Designing a nanobody against a DUF6482 family protein

The target is a DUF6482 family protein from Alteromonadaceae.

Target sequence: MRYKLSVVVSKQVSIDLLEVQSFESNVYLVKLTINGVEGLLYGDTDSPVRFMSANQIRETFENNAIQDAYLIHQSYYDEMIGNPPSANEPMRIPFSMSLPY

Starting nanobody, numbered sequentially along the chain: EVQLVESGGGLVRAGGSLRLSCAASLRISIRSIVAFGWFRQDPGKEREFVAAIRWKSGGTSYPDSVKGRFTISKDNARNAVYLQMNNLKPEDTAVYYCAVGYIFDRDPENYEYWGQGTQVTVSS

Structure prediction before any mutation:
Amino acid sequence: MRYKLSVVVSKQVSIDLLEVQSFESNVYLVKLTINGVEGLLYGDTDSPVRFMSANQIRETFENNAIQDAYLIHQSYYDEMIGNPPSANEPMRIPFSMSLPY
Amino acid sequence: EVQLVESGGGLVRAGGSLRLSCAASLRISIRSIVAFGWFRQDPGKEREFVAAIRWKSGGTSYPDSVKGRFTISKDNARNAVYLQMNNLKPEDTAVYYCAVGYIFDRDPENYEYWGQGTQVTVSS
Repeated sequence: MRYKLSVVVSKQVSIDLLEVQSFESNVYLVKLTINGVEGLLYGDTDSPVRFMSANQIRETFENNAIQDAYLIHQSYYDEMIGNPPSANEPMRIPFSMSLPY
Repeated sequence: EVQLVESGGGLVRAGGSLRLSCAASLRISIRSIVAFGWFRQDPGKEREFVAAIRWKSGGTSYPDSVKGRFTISKDNARNAVYLQMNNLKPEDTAVYYCAVGYIFDRDPENYEYWGQGTQVTVSS
């Protein structure tokens, strides 16, 4: 499933789960669960939206109702060399949607 | 759907000033907008980042080519942004575009809605 950024944000869609996927290169992707359906966040292209900081994510979704949010840190190297994903459980940390002031 | 209307472009001598305005006509809530930006484009070239402002907090970003000469500002009550351009140079000649997006960034790909542009011409 793919969720379009402009639709989710402009319609202030209620989000059951927001998962921030963190990679080694300071790139963040966002996966959303809405009404039990999981999907990656996309823009107007065939590529996922790339956030450059956690604060960009907090700003973008500031006006959406979000039930739960987590930061997921996953080793891209293990995926590239063919390790089973279940053998290397990703770190899953509560992610605050509050903006720093 | 957001409609953006730029104004304030024109012909000015080098060293002069112009103030561009961009008014947003909204059918949807502007409170979801994160960023207003200004971009400029010469014919046959890619759009160049000029300025951006965070719609809520007012934080700004500029490239080195305009820093200190250009100032972006906002009026939330009027759903408008402005670009004050001082000490203009012939190199600043371009079509200037107002844009809004849901991510505060310099990349034009992260802006969802665009105006039709206003011409700025700086004569030597």

Every structure and outcome here is a computed prediction, and none comes from an assay.

1. True or false: I103L changes predicted binding very little. In the starting design, Ile103 of the nanobody's CDR3 loop rests against the target's Leu5, Phe51 and Gln56. Prediction: false, binding deteriorates. The variant has no reliably modelled position on the target. Leucine is just as hydrophobic but branches farther from the backbone, so this patch probably selects for shape.

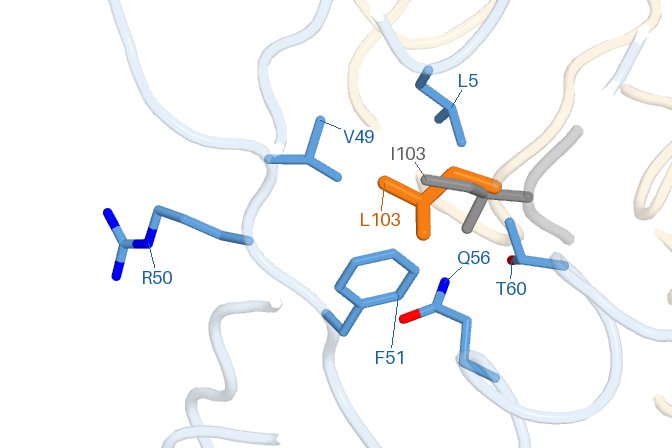
I103L near target Leu5, Phe51 and Gln56, with the old side chain gray, the new one orange and target residues blue. The close-ups each come from a single predicted structure, whose polar contacts are dashed; some don't hold up in repeat predictions, and the text doesn't count them.

2. Does S32T improve modelled recognition of the target? Ser32, in CDR1, touches the target's Val9 and hydrogen-bonds to its backbone. Prediction: yes, recognition improves, making this the best design so far. Threonine loses the hydrogen bond but packs against Val9, Ser10 and Gln12, while the nanobody's Ile28 now reaches Ser10. The broader fit that comes with an extra methyl group seems to outweigh the lost bond.

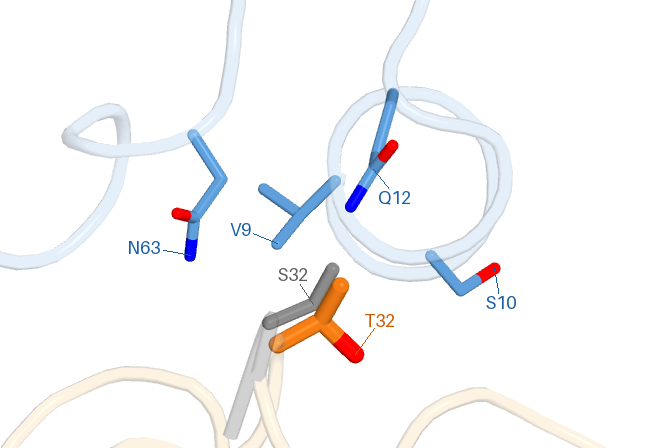
S32T beside target Val9, Ser10, Gln12 and Asn63.

3. Should we worry that Y102F might wreck predicted binding? In the best design so far, Tyr102 of CDR3 lies against the target's Ser6 and Val9, and its backbone hydrogen-bonds to Thr60. Prediction: no, binding should improve, and the substitution joins S32T. Phenylalanine keeps those contacts and adds Leu5 and Ser10. Without the hydroxyl, the ring may settle more snugly against this partly hydrophobic helix.

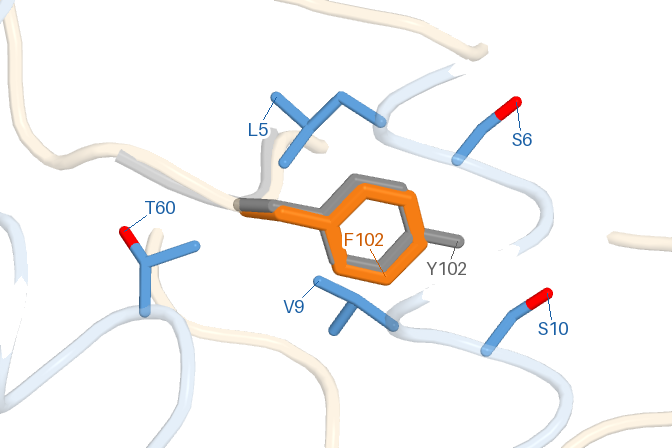
Y102F with target Leu5, Ser6, Val9, Ser10 and Thr60.

4. Would the Y113L variant be predicted to bind less well than the best design so far? Tyr113, at the end of CDR3, only grazes the target's Ser6. Prediction: yes, far less well. No dependable binding arrangement emerges. So faint a contact hardly explains the loss; the ring may instead help hold the loop in shape.

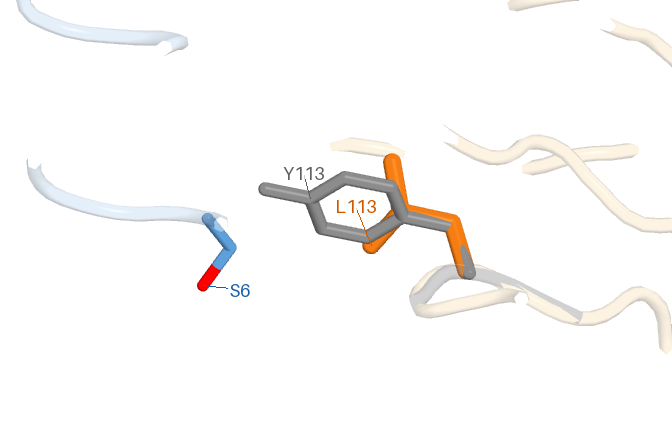
Y113L, laid onto the earlier design's pose, near target Ser6.

5. In what direction, if any, would K56I move computed binding? Lys56, in CDR2, forms a salt bridge with the target's Glu62. Prediction: sharply downward. The nanobody can no longer be placed on the target with confidence. Isoleucine is shorter and uncharged, so it probably leaves the glutamate without a partner.

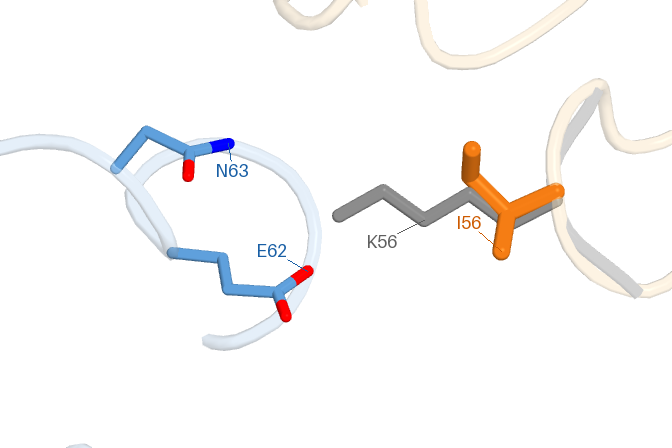
K56I, laid onto the earlier design's pose, near target Glu62 and Asn63.

6. Imagine the best design so far with only Y113F added: how would its predicted affinity compare? The substitution removes the hydroxyl from the CDR3 tyrosine that brushes the target's Ser6. Prediction: affinity is roughly unchanged, and tyrosine stays. Phenylalanine makes no consistent contact with the target. Set beside the leucine result, this suggests that the ring matters and the hydroxyl is dispensable.

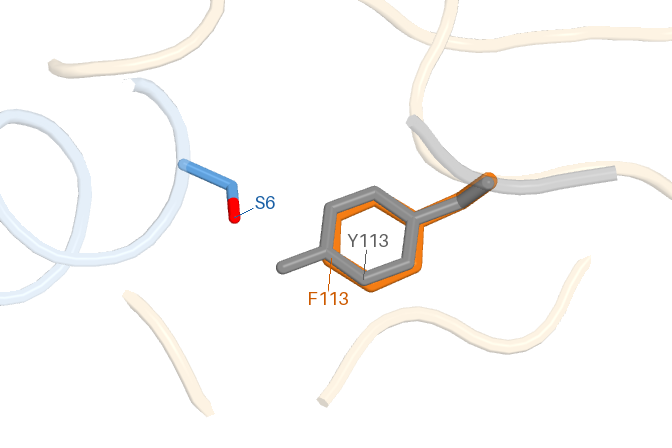
Y113F near target Ser6.

7. True or false: I28T leaves modelled binding much as it is. Ile28, in CDR1, has leaned on the target's Ser10 since S32T came in. Prediction: false, binding deteriorates badly. The modelled complex becomes uncertain. Threonine is branched like isoleucine but smaller and polar, and may offer too little hydrophobic bulk to meet the target or support CDR1.

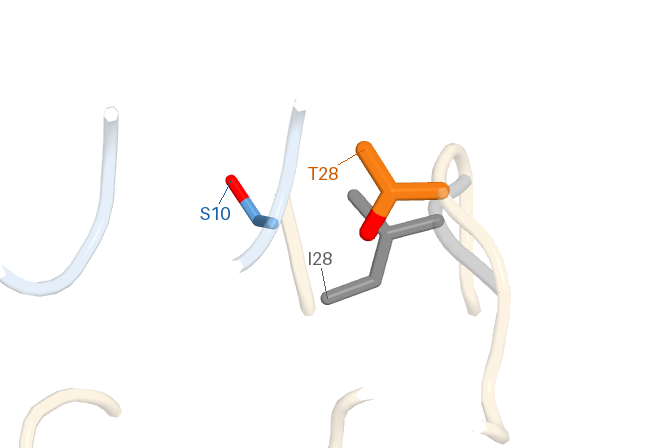
I28T near target Ser10.

8. Is Y113S expected to give better recognition of the target? This swaps the CDR3 tyrosine, with its faint touch on target Ser6, for a small polar residue. Prediction: no, recognition is far worse. No convincing complex is found. With serine and leucine both costly and phenylalanine tolerated, an aromatic ring looks necessary here, perhaps as support for the loop.

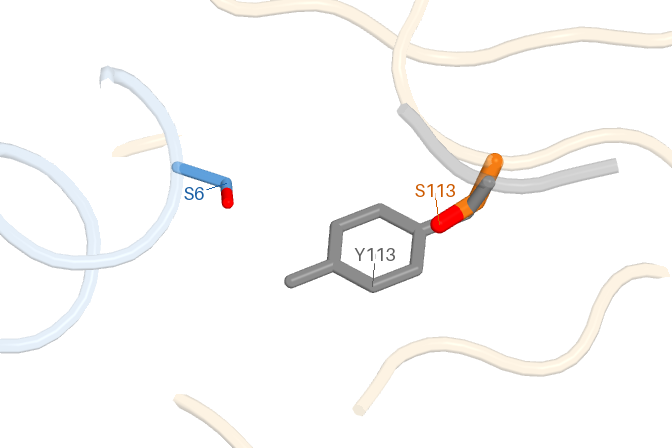
Y113S near target Ser6.

9. Is there reason to fear that F104H will spoil predicted binding? Phe104, in CDR3, hydrogen-bonds to the target's Gln56 through its backbone. Prediction: yes, binding worsens greatly. The variant's placement is unreliable. Histidine could make the same backbone bond, so that contact doesn't explain the loss. Possibly the larger, less polar phenyl ring steadies the loop.

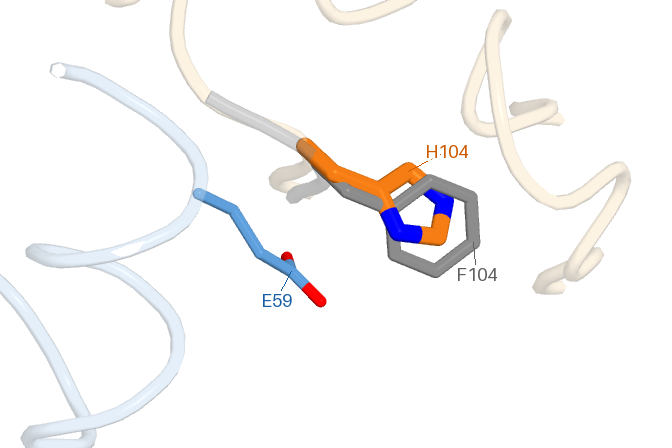
F104H near target Glu59.

10. Would F102S be expected to bind less well than the best design so far? The nanobody's Phe102 covers target Leu5, Ser6, Val9 and Ser10, with a backbone hydrogen bond to Thr60. Prediction: yes, much less well. No trustworthy binding position remains. Serine is presumably too small to span this stretch of helix.

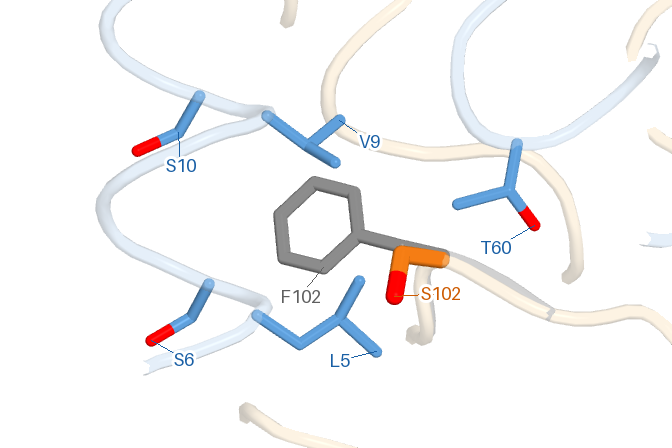
F102S, laid onto the earlier design's pose, with target Leu5, Ser6, Val9, Ser10 and Thr60.

11. Which way, if at all, would N110K move computed binding? Asn110, in CDR3, makes only glancing contact with the target's Arg50. Prediction: sharply upward, and N110K joins S32T+Y102F in the best design so far. Lysine hydrogen-bonds to the backbone of Arg50, and the nanobody's Asp105 gains a hydrogen bond to target Gln56. The longer side chain probably brings its amino group within reach of the backbone carbonyl, anchoring the loop even though both residues are positive.

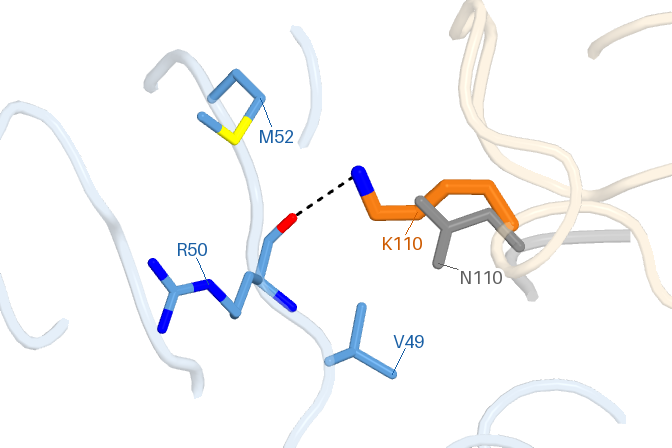
N110K with target Val49, Arg50 and Met52.

12. Picture a version that differs from the best design so far only by E109N: how would its modelled affinity compare? Glu109, in CDR3, just brushes the target's Thr45. Prediction: affinity is comparable, and glutamate stays. Asparagine touches Thr45 just as lightly, suggesting that neither the charge nor the extra length matters much at this edge.

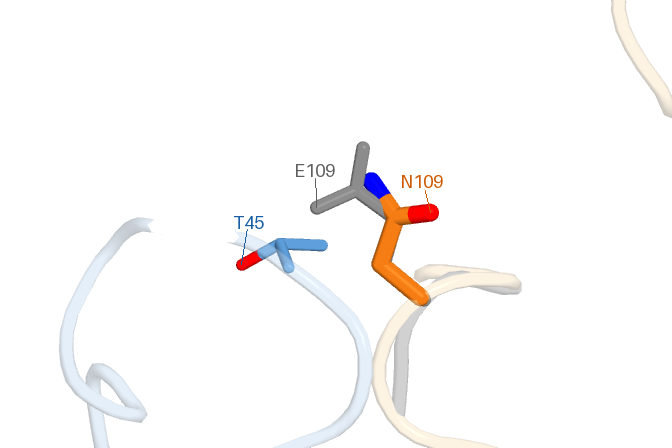
E109N near target Thr45.

13. True or false: K110R makes little difference to predicted binding. The nanobody's Lys110 hydrogen-bonds to the backbone of target Arg50. Prediction: false, binding deteriorates, so lysine stays. Arginine keeps that bond, and the nanobody's Lys56 gains packing against target Glu62, so the contacts don't account for the decline. The broad guanidinium group may fit less comfortably than lysine's compact tip.

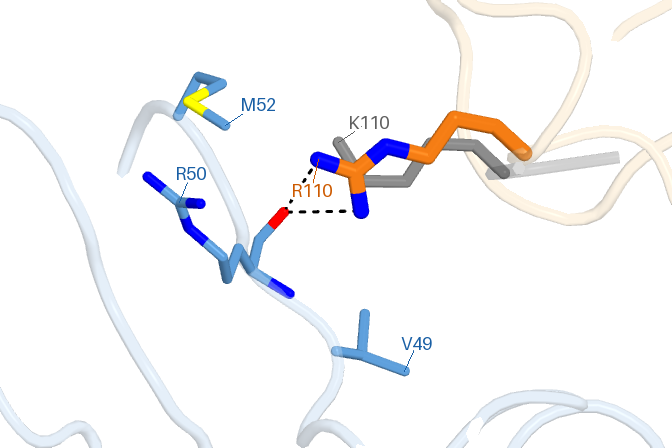
K110R with target Val49, Arg50 and Met52.

14. Does F102W improve computed recognition of the target? Phe102 of CDR3 sits across the target's Leu5, Ser6, Val9 and Ser10 and bonds to Thr60 through its backbone. Prediction: no, recognition worsens. Tryptophan keeps all of these contacts, while the nanobody's Glu112 gains a hydrogen bond to target Ser6 and packs against Asp44. The bulkier ring may shift the fit, pressing two negative charges together, though the contacts alone don't settle the cause.

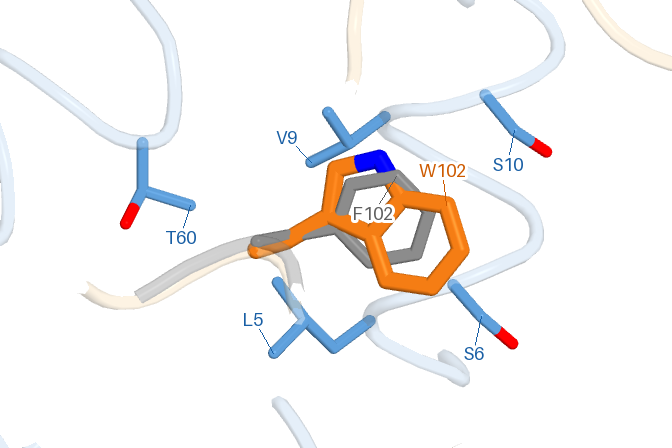
F102W with target Leu5, Ser6, Val9, Ser10 and Thr60.

15. Should we be concerned that D105N could ruin modelled binding? Asp105, in CDR3, has hydrogen-bonded to the target's Gln56 since N110K. Prediction: yes, binding is much worse. The complex can't be modelled with any certainty. Asparagine is nearly the same size but neutral, so the carboxylate probably matters, as a stronger hydrogen-bond acceptor or as a brace within the loop.

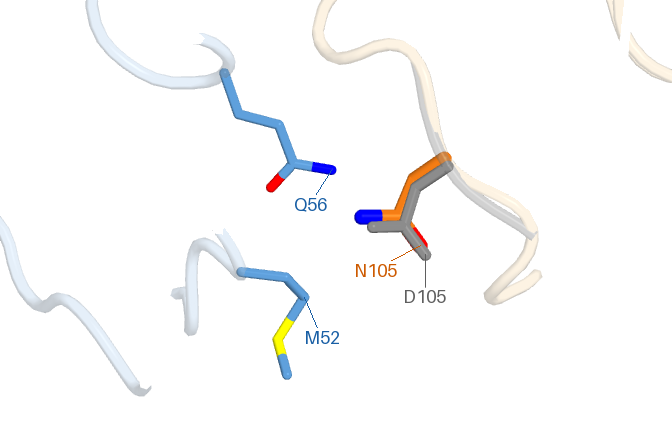
D105N, laid onto the earlier design's pose, near target Met52 and Gln56.

16. Is F102L predicted to bind less well than the best design so far? It puts an aliphatic side chain in place of the CDR3 ring that spans target Leu5, Ser6, Val9 and Ser10 and bonds through its backbone to Thr60. Prediction: yes, far less well. Leucine keeps all but the Ser10 contact. Elsewhere, the nanobody's Ile28 and Thr32 also lose Ser10, and its Glu112 loses Ser6. A flat ring seems needed to seat the neighboring residues against this helix.

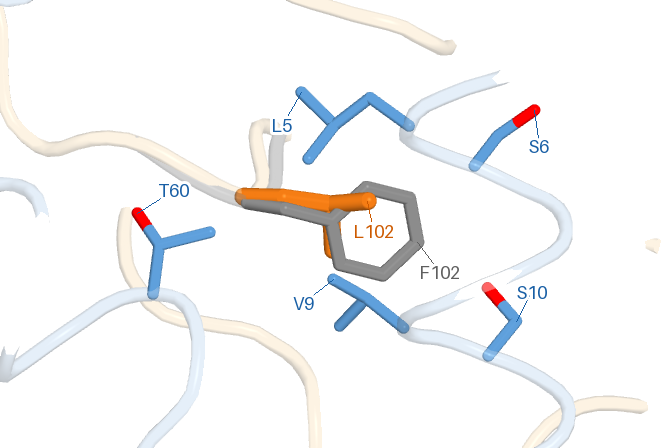
F102L with target Leu5, Ser6, Val9, Ser10 and Thr60.

The best design overall is S32T+Y102F+N110K. It is predicted to bind far better than the starting nanobody, with a confidently modelled interface.

Final sequence: EVQLVESGGGLVRAGGSLRLSCAASLRISIRTIVAFGWFRQDPGKEREFVAAIRWKSGGTSYPDSVKGRFTISKDNARNAVYLQMNNLKPEDTAVYYCAVGFIFDRDPEKYEYWGQGTQVTVSS

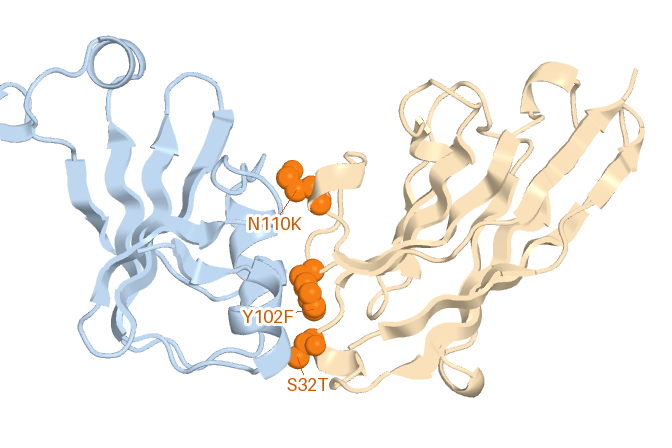
The final complex, with the target pale blue, the nanobody pale orange and the side chains that differ from the start as orange spheres.

So what does this target want from a binder? Around its helix from Leu5 to Ser10, the predictions favor close, well-shaped packing. Phenylalanine suits nanobody position 102 best: tyrosine and tryptophan do worse, and leucine and serine far worse. Isoleucine is preferred to leucine at 103, against target Leu5, Phe51 and Gln56. In CDR1, Thr32 and Ile28 complete the cover around target Val9, Ser10 and Gln12.

On the polar side, the predictions favor Lys56 opposite target Glu62, Asp105 opposite Gln56, and lysine rather than asparagine or arginine at 110, reaching the backbone of Arg50. The nanobody's Arg54 and Val34 meet target Glu59, and the backbone of its Arg31 bonds to Asn63, though none of the three was varied.

The predictions also favor keeping phenylalanine at nanobody position 104 and tyrosine or phenylalanine at 113, although those side chains show little direct contact with the target. Position 109 accepts glutamate or asparagine. Avoid removing those rings, neutralizing Lys56 or Asp105, or assuming that a chemically similar residue will fit equally well.